User: How can an antibody grip a site where exposed phenylalanines and a leucine sit among charged side chains and open backbone? The target is a cytochrome c domain-containing protein from Xanthomonas hyacinthi.

Target: MPRPSGSALVQRGYDVFQYNCAACHGRGDGGRDFFSGQINPRKPGTEALYARSKGAVPALLEERTDLPPEVIAYFVRNGISLMPAFRKTEVSDEDLQALSAYLTRNNK

Starting Fv: VH: QVQLQESGPGLVKPSETLSLTCAVSGYSITNFYQAGWIRQPPGKGLEWIGSIYGGVSTKYNPSLKSRVTISVDTSKNQFSLKLSSVTAADTAVYYCAGKPWDDFDSANWGQGTLVTVSS VL: QSVLTQPPSVSAAPGQKVTISCSGSSSNIGSYVVSWYQQLPGTAPKLLIYDNSKRLSGIPDRFSGSKSGTSATLGITGLQTGDEADYYCGTMDNNDVVVFGGGTKLEIK

The predicted pose of the binder on its target:
């Protein structure tokens, strides 16, 4: 996703997302499927969200407008399934706040 | 060194559930994008059973779909296959495989385990 | 009965070359990229070729792949006794099903 306009906190959040999250939740394809040999249309985190939501909401986290900050914090700290938990030495509390500001920037 | 190892009963009775696990050592399955299962009846070709992506999104071979469940257990660093209502046609060598976020590598296959369905 | 048709066997002498064909339809090979696998006796299958013609890292260039229309071909030159194995083509179909050929046994005589 292109860098958004916004506060310094939002800009820091974008950088946190690109460094820690975008490989799995960013825009773009998911690389080559091991069995079929085809290019997966979505990155793995986006694919998991797409399968769960079945199109009811955007699967790209950066396009959501309804993410509660407490839900973002929960999954960053606890993970789910193959999504790792991030320790504070990996994503500090300040980085998590910035990440939340970025991902909630368009919440209504 | 990343290793995958299938385990489970080598003999399963007809109508019962075939249950296998794939233990991953030397690598965290939280770093796997895709996991899945393939089987090969003795002396015959390969058949894709199914895949799981991101630990939650599954695709199954339609010929098996109603009988197949693939799941992940991150606390045990394992993937699982369950195939219900087995018959003699389900006798095969079962292989697990996993793909990290990197490029392809066939070195991420298990060695295979024979499961015989017989009374 | 495999969705993809391969000859049951091919044979050649050491140092020679062979091709192994894989015939499908517009709903699989005609629409999707092809992979090739080697299965040595008593072992798991191993990926050789992906994206029709790309070799996996560490695979010698005497292995080659190509695709034309609804058919794919694996070529092996400079045959060695260690190449004796079963070879499978694989792809996807229009229903997102992974499909394989029936396999070709390569005999080195």
């Amino acid at each position: 996703m292109p860098r958004p306009s916004g506060s310094a906190l939002v800009q820091r959040g974008y950088d946190v997302f690109q460094y820690n999250c975008a490989a799995c939740h960013g825009r773009g394809d998911g690389g080559r499927d091991f069995f079929s040999g085809q290019i997966n249309p979505r990155k793995p985190g986006t694919e998991a969200l797409y399968a769960r939501s079945k199109g009811a909401v955007p699967a790209l986290l950066e396009e959501r407008t309804d993410l509660p900050p407490e839900v973002i914090a929960y999954f960053v700290r606890n993970g789910i399934s193959l999504m790792p938990a991030f320790r504070k030495t990996e994503v500090s509390d300040e980085d998590l706040q910035a990440l939340s500001a970025y991902l909630t920037r368009n919440n209504k | 060194q990343v290793q995958l190892q299938e385990s489970g009963p080598g003999l399963v009775k007809p109508s019962e559930t075939l249950s296998l696990t794939c233990a991953v050592s030397g690598y965290s399955i939280t770093n796997f994008y895709q996991a899945g299962w393939i089987r090969q009846p003795p002396g015959k070709g390969l058949e894709w059973i199914g895949s799981i992506y991101g630990g939650v999104s599954t695709k199954y071979n339609p010929s098996l779909k109603s009988r197949v469940t693939i799941s992940v257990d991150t606390s045990k660093n394992q993937f699982s296959l369950k195939l219900s209502s087995v018959t003699a046609a389900d006798t095969a060598v079962y292989y697990c495989a996993g793909k990290p976020w990197d490029d392809f590598d066939s070195a991420n296959w298990g060695q295979g385990t024979l499961v015989t369905v017989s009374s | 009965q495999s969705v993809l048709t391969q000859p049951p066997s091919v044979s050649a002498a050491p140092g020679q070359k062979v091709t192994i064909s894989c015939s499908g339809s517009s709903s699989n090979i005609g629409s999707y990229v092809v992979s090739w696998y080697q299965q040595l006796p008593g072992t798991a299958p191993k990926l050789l070729i992906y994206d029709n013609s790309k070799r996996l890292s560490g695979i010698p260039d005497r292995f080659s792949g190509s695709k034309s229309g609804t058919s794919a071909t694996l070529g092996i030159t400079g045959l060695q006794t260690g190449d004796e194995a079963d070879y499978y083509c694989g792809t996807m179909d229009n229903n997102d099903v992974v499909v394989f050929g029936g396999g070709t046994k390569l005999e080195i005589k």

Expert: It has to cover greasy surfaces without stranding polar groups. Every structure and outcome here comes from a computer model's assessment of the interface, with nothing measured. Numbering is sequential along each chain; binder residues carry VH or VL, and the rest are the target's.

User: What happens with VH I29V and VH G54D?

Expert: VH I29 rests against L82, while VH G54 grazes P44, A48, S81 and L82. The pair comes out far behind in the prediction, so the starting design remains the incumbent. No reliable pose emerges, but aspartate may be too bulky and charged for that mostly nonpolar spot.

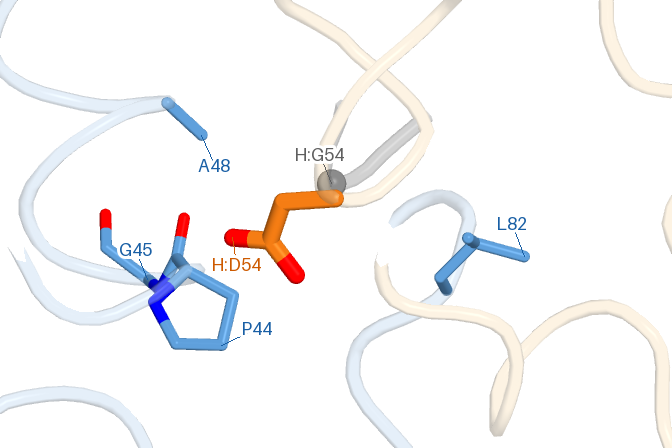
VH G54D is overlaid on the earlier pose near P44, G45, A48 and L82, with the old side chain gray, the new orange and the target blue. Throughout, dashed lines are the polar contacts of just the one model drawn; only those that persist from model to model count as bonds in the text.

User: And VH F104Y?

Expert: VH F104 lies against R32. The substitution is expected to help and is kept. Tyrosine hydrogen-bonds to D29, contacts G31 and I39, and pairs backbone to backbone with R32, although VL D51 loses its salt bridge to R32. The hydroxyl plausibly helps reseat the ring.

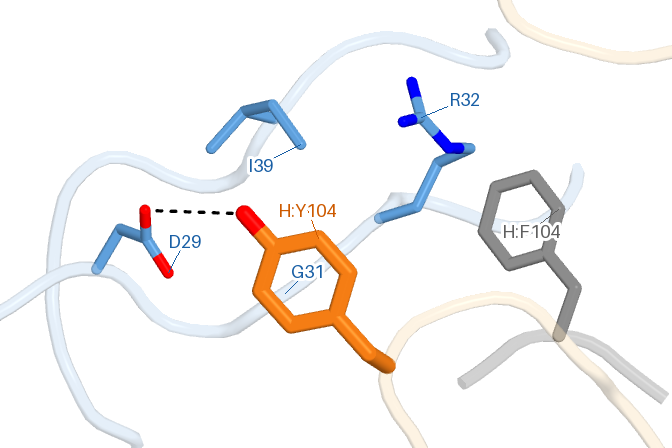
VH F104Y appears with D29, G31, R32 and I39, the old binder overlaid on the new pose.

User: What about VH Y104I with VL Y32E, VL V33A and VL S35T?

Expert: VH Y104 holds those new contacts, VL Y32 and VL V33 meet Q38, and VL S35 brushes G37. This variant is less likely to bind, by the model, and is dropped. Isoleucine touches R32 and F34 but loses D29, and alanine keeps only the backbone bond to Q38. Such losses may outweigh glutamate's hydrogen bond to Q38 and threonine's contact with S36.

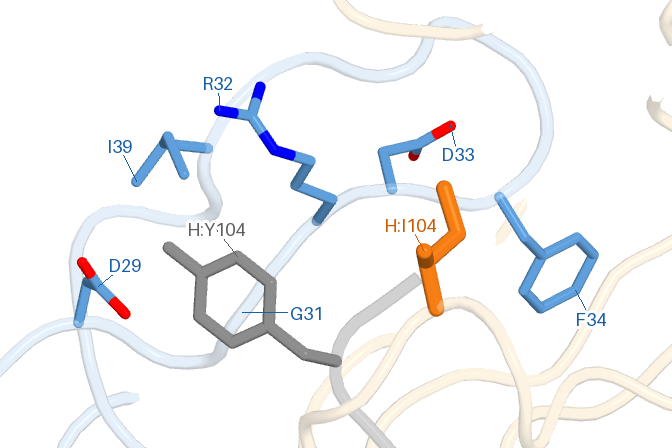
VH Y104I is shown with D29, G31, R32, F34 and I39.

User: How do VH Y33K, VH A35L, VH K99Q and VH W101Y fare?

Expert: VH Y33 spans G30, N40, P44 and E47 and bonds to R42's backbone. VH A35 grazes F34, VH K99 leans on it, and VH W101 touches A23 and P44. The set comes out ahead in the prediction and becomes the incumbent. Lysine bonds to G30's backbone, glutamine to those of R32 and F34, leucine reaches L82, and tyrosine retains A23. Backbone recognition and nonpolar cover may both contribute.

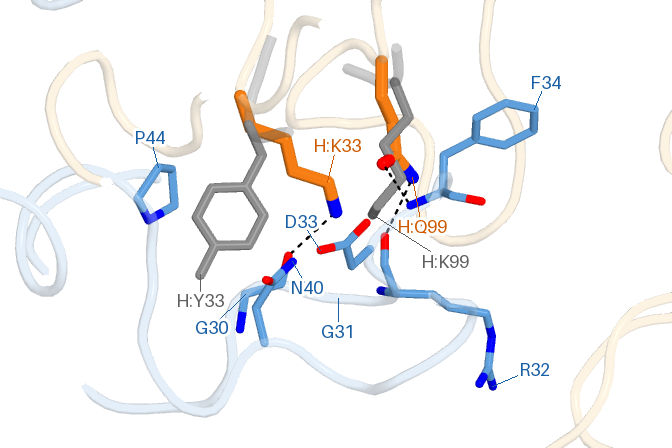
VH Y33K and VH K99Q are shown with G30, R32, F34 and P44.

User: Suppose the substitutions are VH K33Y, VH Q99T, VH Y104F and VH A107G?

Expert: The first three old residues bond to target backbone, and VH A107 touches F34. The combination is expected to hurt and is discarded. Tyrosine meets N40 and P44, threonine and phenylalanine touch F34, and glycine scarcely reaches it. The missing backbone bonds are a likely cost.

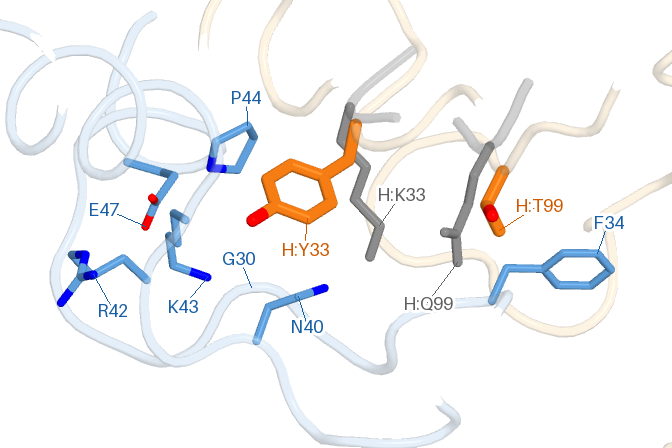
VH K33Y and VH Q99T appear with G30, F34, N40 and P44.

User: And VH Y104R with VL Y32K, VL V33Y and VL V98I?

Expert: VH Y104 engages G31, R32 and I39; VL Y32 and VL V33 contact Q38; VL V98 covers F35 and S36. The prediction is about level, so the incumbent stays. Those VL contacts persist, while arginine finds no steady partner. New bonds from VH K33 to R32's backbone and VH S57 to E47 may compensate.

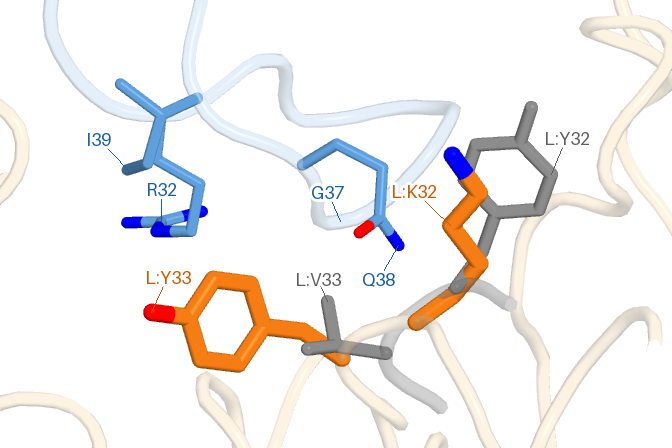
VL V33Y and VL Y32K are drawn with R32, G37, Q38 and I39.

User: What does VL T91L do alone?

Expert: VL T91 only skims S36 and Q38. Leucine comes out behind in the prediction and is not kept. It hardly touches S36, and the contacts do not explain the loss.

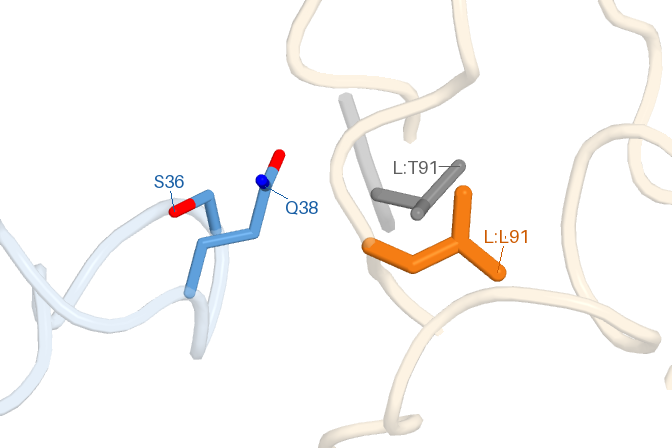
VL T91L is shown with S36 and Q38.

User: What of VH K33Y, VH V56E, VH Y104F and VL V33I?

Expert: VH K33 and VH Y104 bond to the backbone at G30 and R32 respectively, VH V56 touches A48, and VL V33 holds Q38. By the model, binding becomes less likely, and the incumbent stands. Glutamate gains a salt bridge to R52 and isoleucine adds G37, but the restored aromatics give up those backbone bonds, which may matter more.

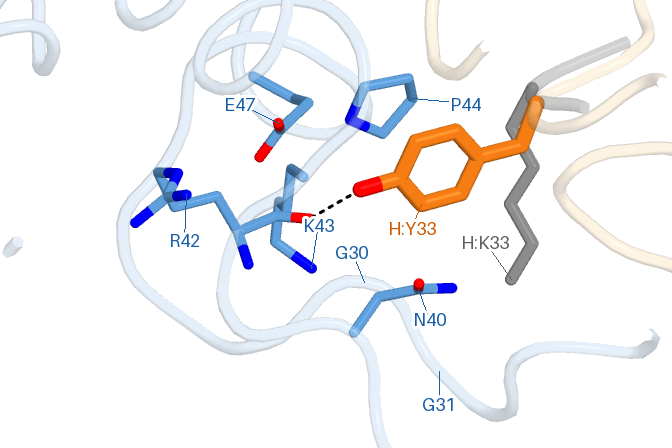
VH K33Y appears with G30, N40, R42, P44 and E47.

User: How about VH L35M, VH Y53R, VH A107S and VL Y32D?

Expert: VH Y53 lies across N40, K43, P44 and E47 and bonds to R42's backbone. VH L35 touches L82, VH A107 meets F34, and VL Y32 meets Q38. This round is expected to hurt badly and is rejected. There is no dependable pose, though arginine near R42 and K43 could trade ring packing for repulsion.

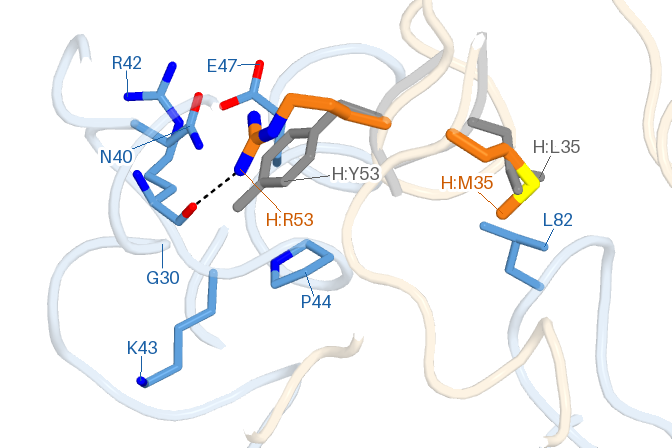
VH Y53R and VH L35M are drawn with N40, R42, K43, E47 and L82.

User: And VL V98P?

Expert: VL V98 sits against F35 and S36. Proline makes little predicted difference, so valine stays. Both contacts survive, as with isoleucine, suggesting that several nonpolar shapes fit.

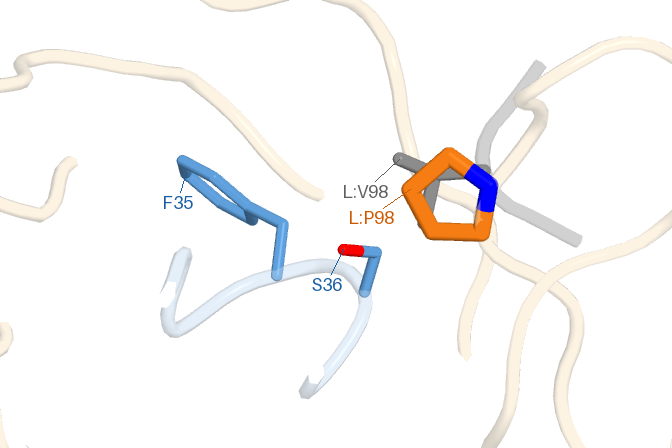
VL V98P is shown with F35 and S36.

User: What follows from VH F32Y, VH G36M, VH G55S and VH Y104R?

Expert: VH F32 grazes L82, VH G36 grazes F35, VH G55 bonds through its backbone to S81, and VH Y104 engages G31, R32 and I39. The variant falls far behind in the prediction and is dropped, with no trustworthy pose. Since VH Y104R appears in an earlier level round, crowding or strain at the glycines is a reasonable suspicion.

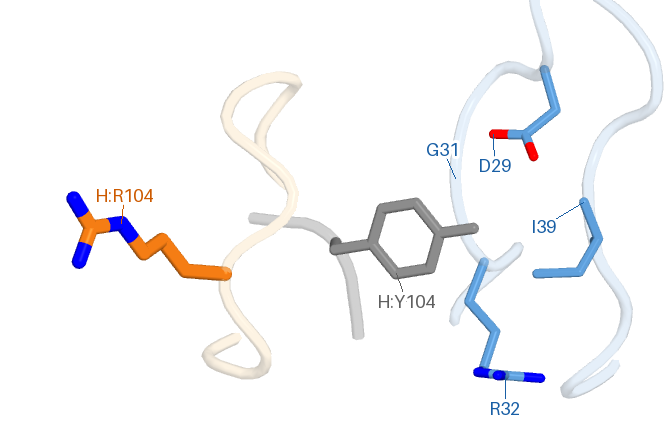
VH Y104R is overlaid on the earlier pose beside D29, G31, R32 and I39.

User: What about VH G36V, VH V56E, VL Y32K and VL D51Q?

Expert: VH G36 scarcely reaches F35, VH V56 touches A48, VL Y32 touches Q38, and VL D51 forms a salt bridge with R32. This design is more likely to bind, by the model, and takes over. Valine presses on F35, while glutamate keeps A48 and pairs with R52. Lysine retains Q38, and glutamine gives up the R32 bridge. Added packing and the new charge pair may contribute, but neither is isolated.

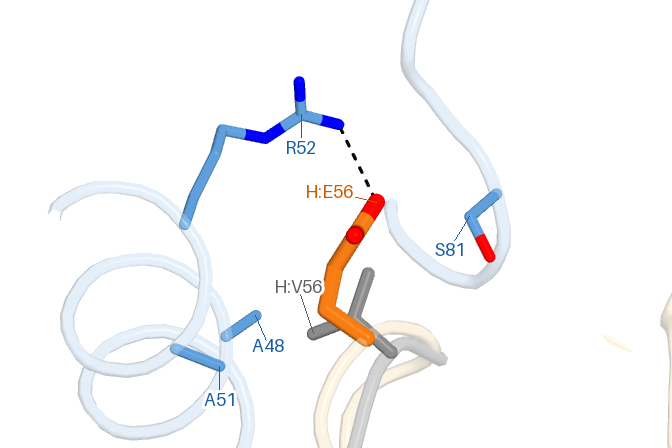
VH V56E appears with A48, A51, R52 and S81.

User: And VH N31I with VL K32Y?

Expert: VH N31 has no stable target contact, and VL K32 rests on Q38. Together the substitutions are expected to help, and both carry forward. Isoleucine also lacks a partner, and tyrosine keeps Q38. Elsewhere VL V98 regains F35 and VH Y101 loses A23, leaving no clear explanation.

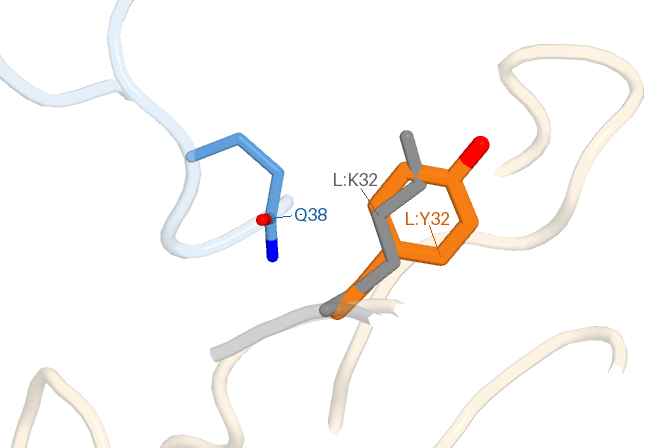
VL K32Y is drawn with Q38.

User: What does the reversal VL Q51D do?

Expert: VL Q51 just brushes I39. The prediction is essentially unchanged, so glutamine remains. Aspartate restores its salt bridge to R32, but VH D105 loses its own, and VL K54 now brings a like charge close. Swapping R32's partner apparently gains nothing.

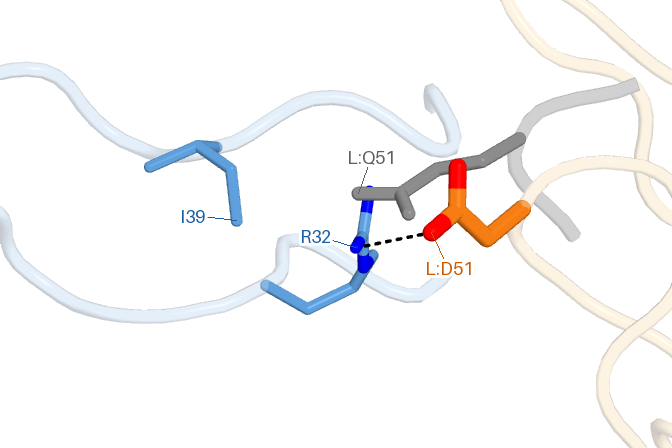
VL Q51D is shown with R32 and I39.

User: How do VH I29V, VH V36G, VH E56V and VL V33Y fare?

Expert: VH I29 contacts L82, VH V36 contacts F35, VH E56 pairs with R52, and VL V33 bonds through its backbone to Q38. The set comes out behind in the prediction and is discarded. Tyrosine adds packing on Q38, but the salt bridge disappears and the smaller residues hardly reach L82 and F35, probably the greater cost.

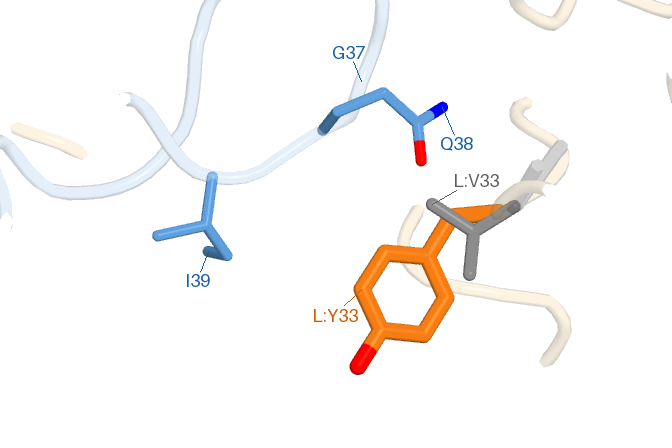
VL V33Y appears with G37, Q38 and I39.

User: And VH F32M, VH G55W, VH Q99R and VL V33T?

Expert: VH F32 skims L82, and VH Q99 bonds to the backbone of R32 and F34. The backbones of VH G55 and VL V33 bond to S81 and Q38 respectively. Binding is far less likely, by the model, so the incumbent holds. Without a credible pose the cause is uncertain, but tryptophan could clash near S81 and arginine could disrupt glutamine's bonds.

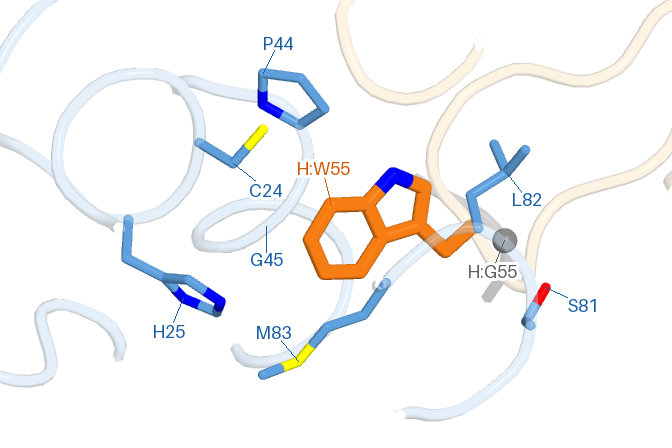
VH G55W is drawn with C24, H25, P44, S81, L82 and M83.

User: Which design is best overall?

Expert: The incumbent from the VH N31I round, which is predicted to be far ahead of the start. It carries VH N31I, VH Y33K, VH A35L, VH G36V, VH V56E, VH K99Q, VH W101Y, VH F104Y and VL D51Q.

Final Fv: VH: QVQLQESGPGLVKPSETLSLTCAVSGYSITIFKQLVWIRQPPGKGLEWIGSIYGGESTKYNPSLKSRVTISVDTSKNQFSLKLSSVTAADTAVYYCAGQPYDDYDSANWGQGTLVTVSS VL: QSVLTQPPSVSAAPGQKVTISCSGSSSNIGSYVVSWYQQLPGTAPKLLIYQNSKRLSGIPDRFSGSKSGTSATLGITGLQTGDEADYYCGTMDNNDVVVFGGGTKLEIK

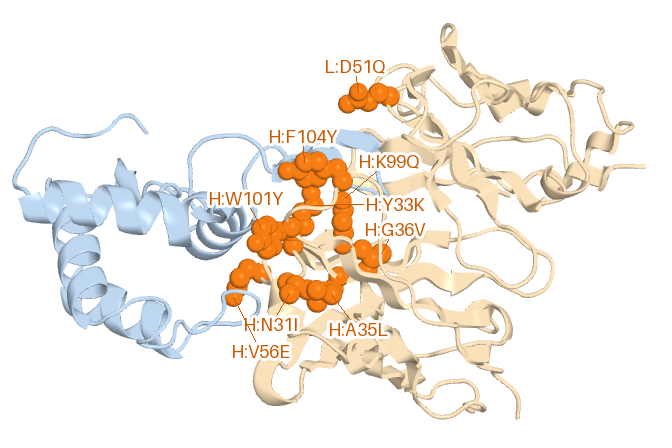
The final complex shows the target in pale blue, the binder in pale orange and side chains that differ from the start as orange spheres.

User: So what does this target want from a binder?

Expert: The predictions favor nonpolar cover for F34 and F35, from VH V36, VH A107, VH W109 and VL V98, and for L82, from VH I29 and VH L35. Around that cover, they favor side chains that hydrogen-bond to target backbone, namely VH K33, VH Q99 and VH Y53, along with an acid at VH 56 facing R52. Tyrosine over phenylalanine at VH 104 is the only gain isolated by a single substitution; the other preferences rest on grouped changes and modelled contacts. VL 51 and VL 98 tolerate some variety.

They disfavor leucine at VL 91 and combinations that replace VH G54 or VH G55, put arginine at VH 53 or VH 99, or strip packing from F35 and L82. An added salt bridge offers little predicted benefit when it merely displaces another.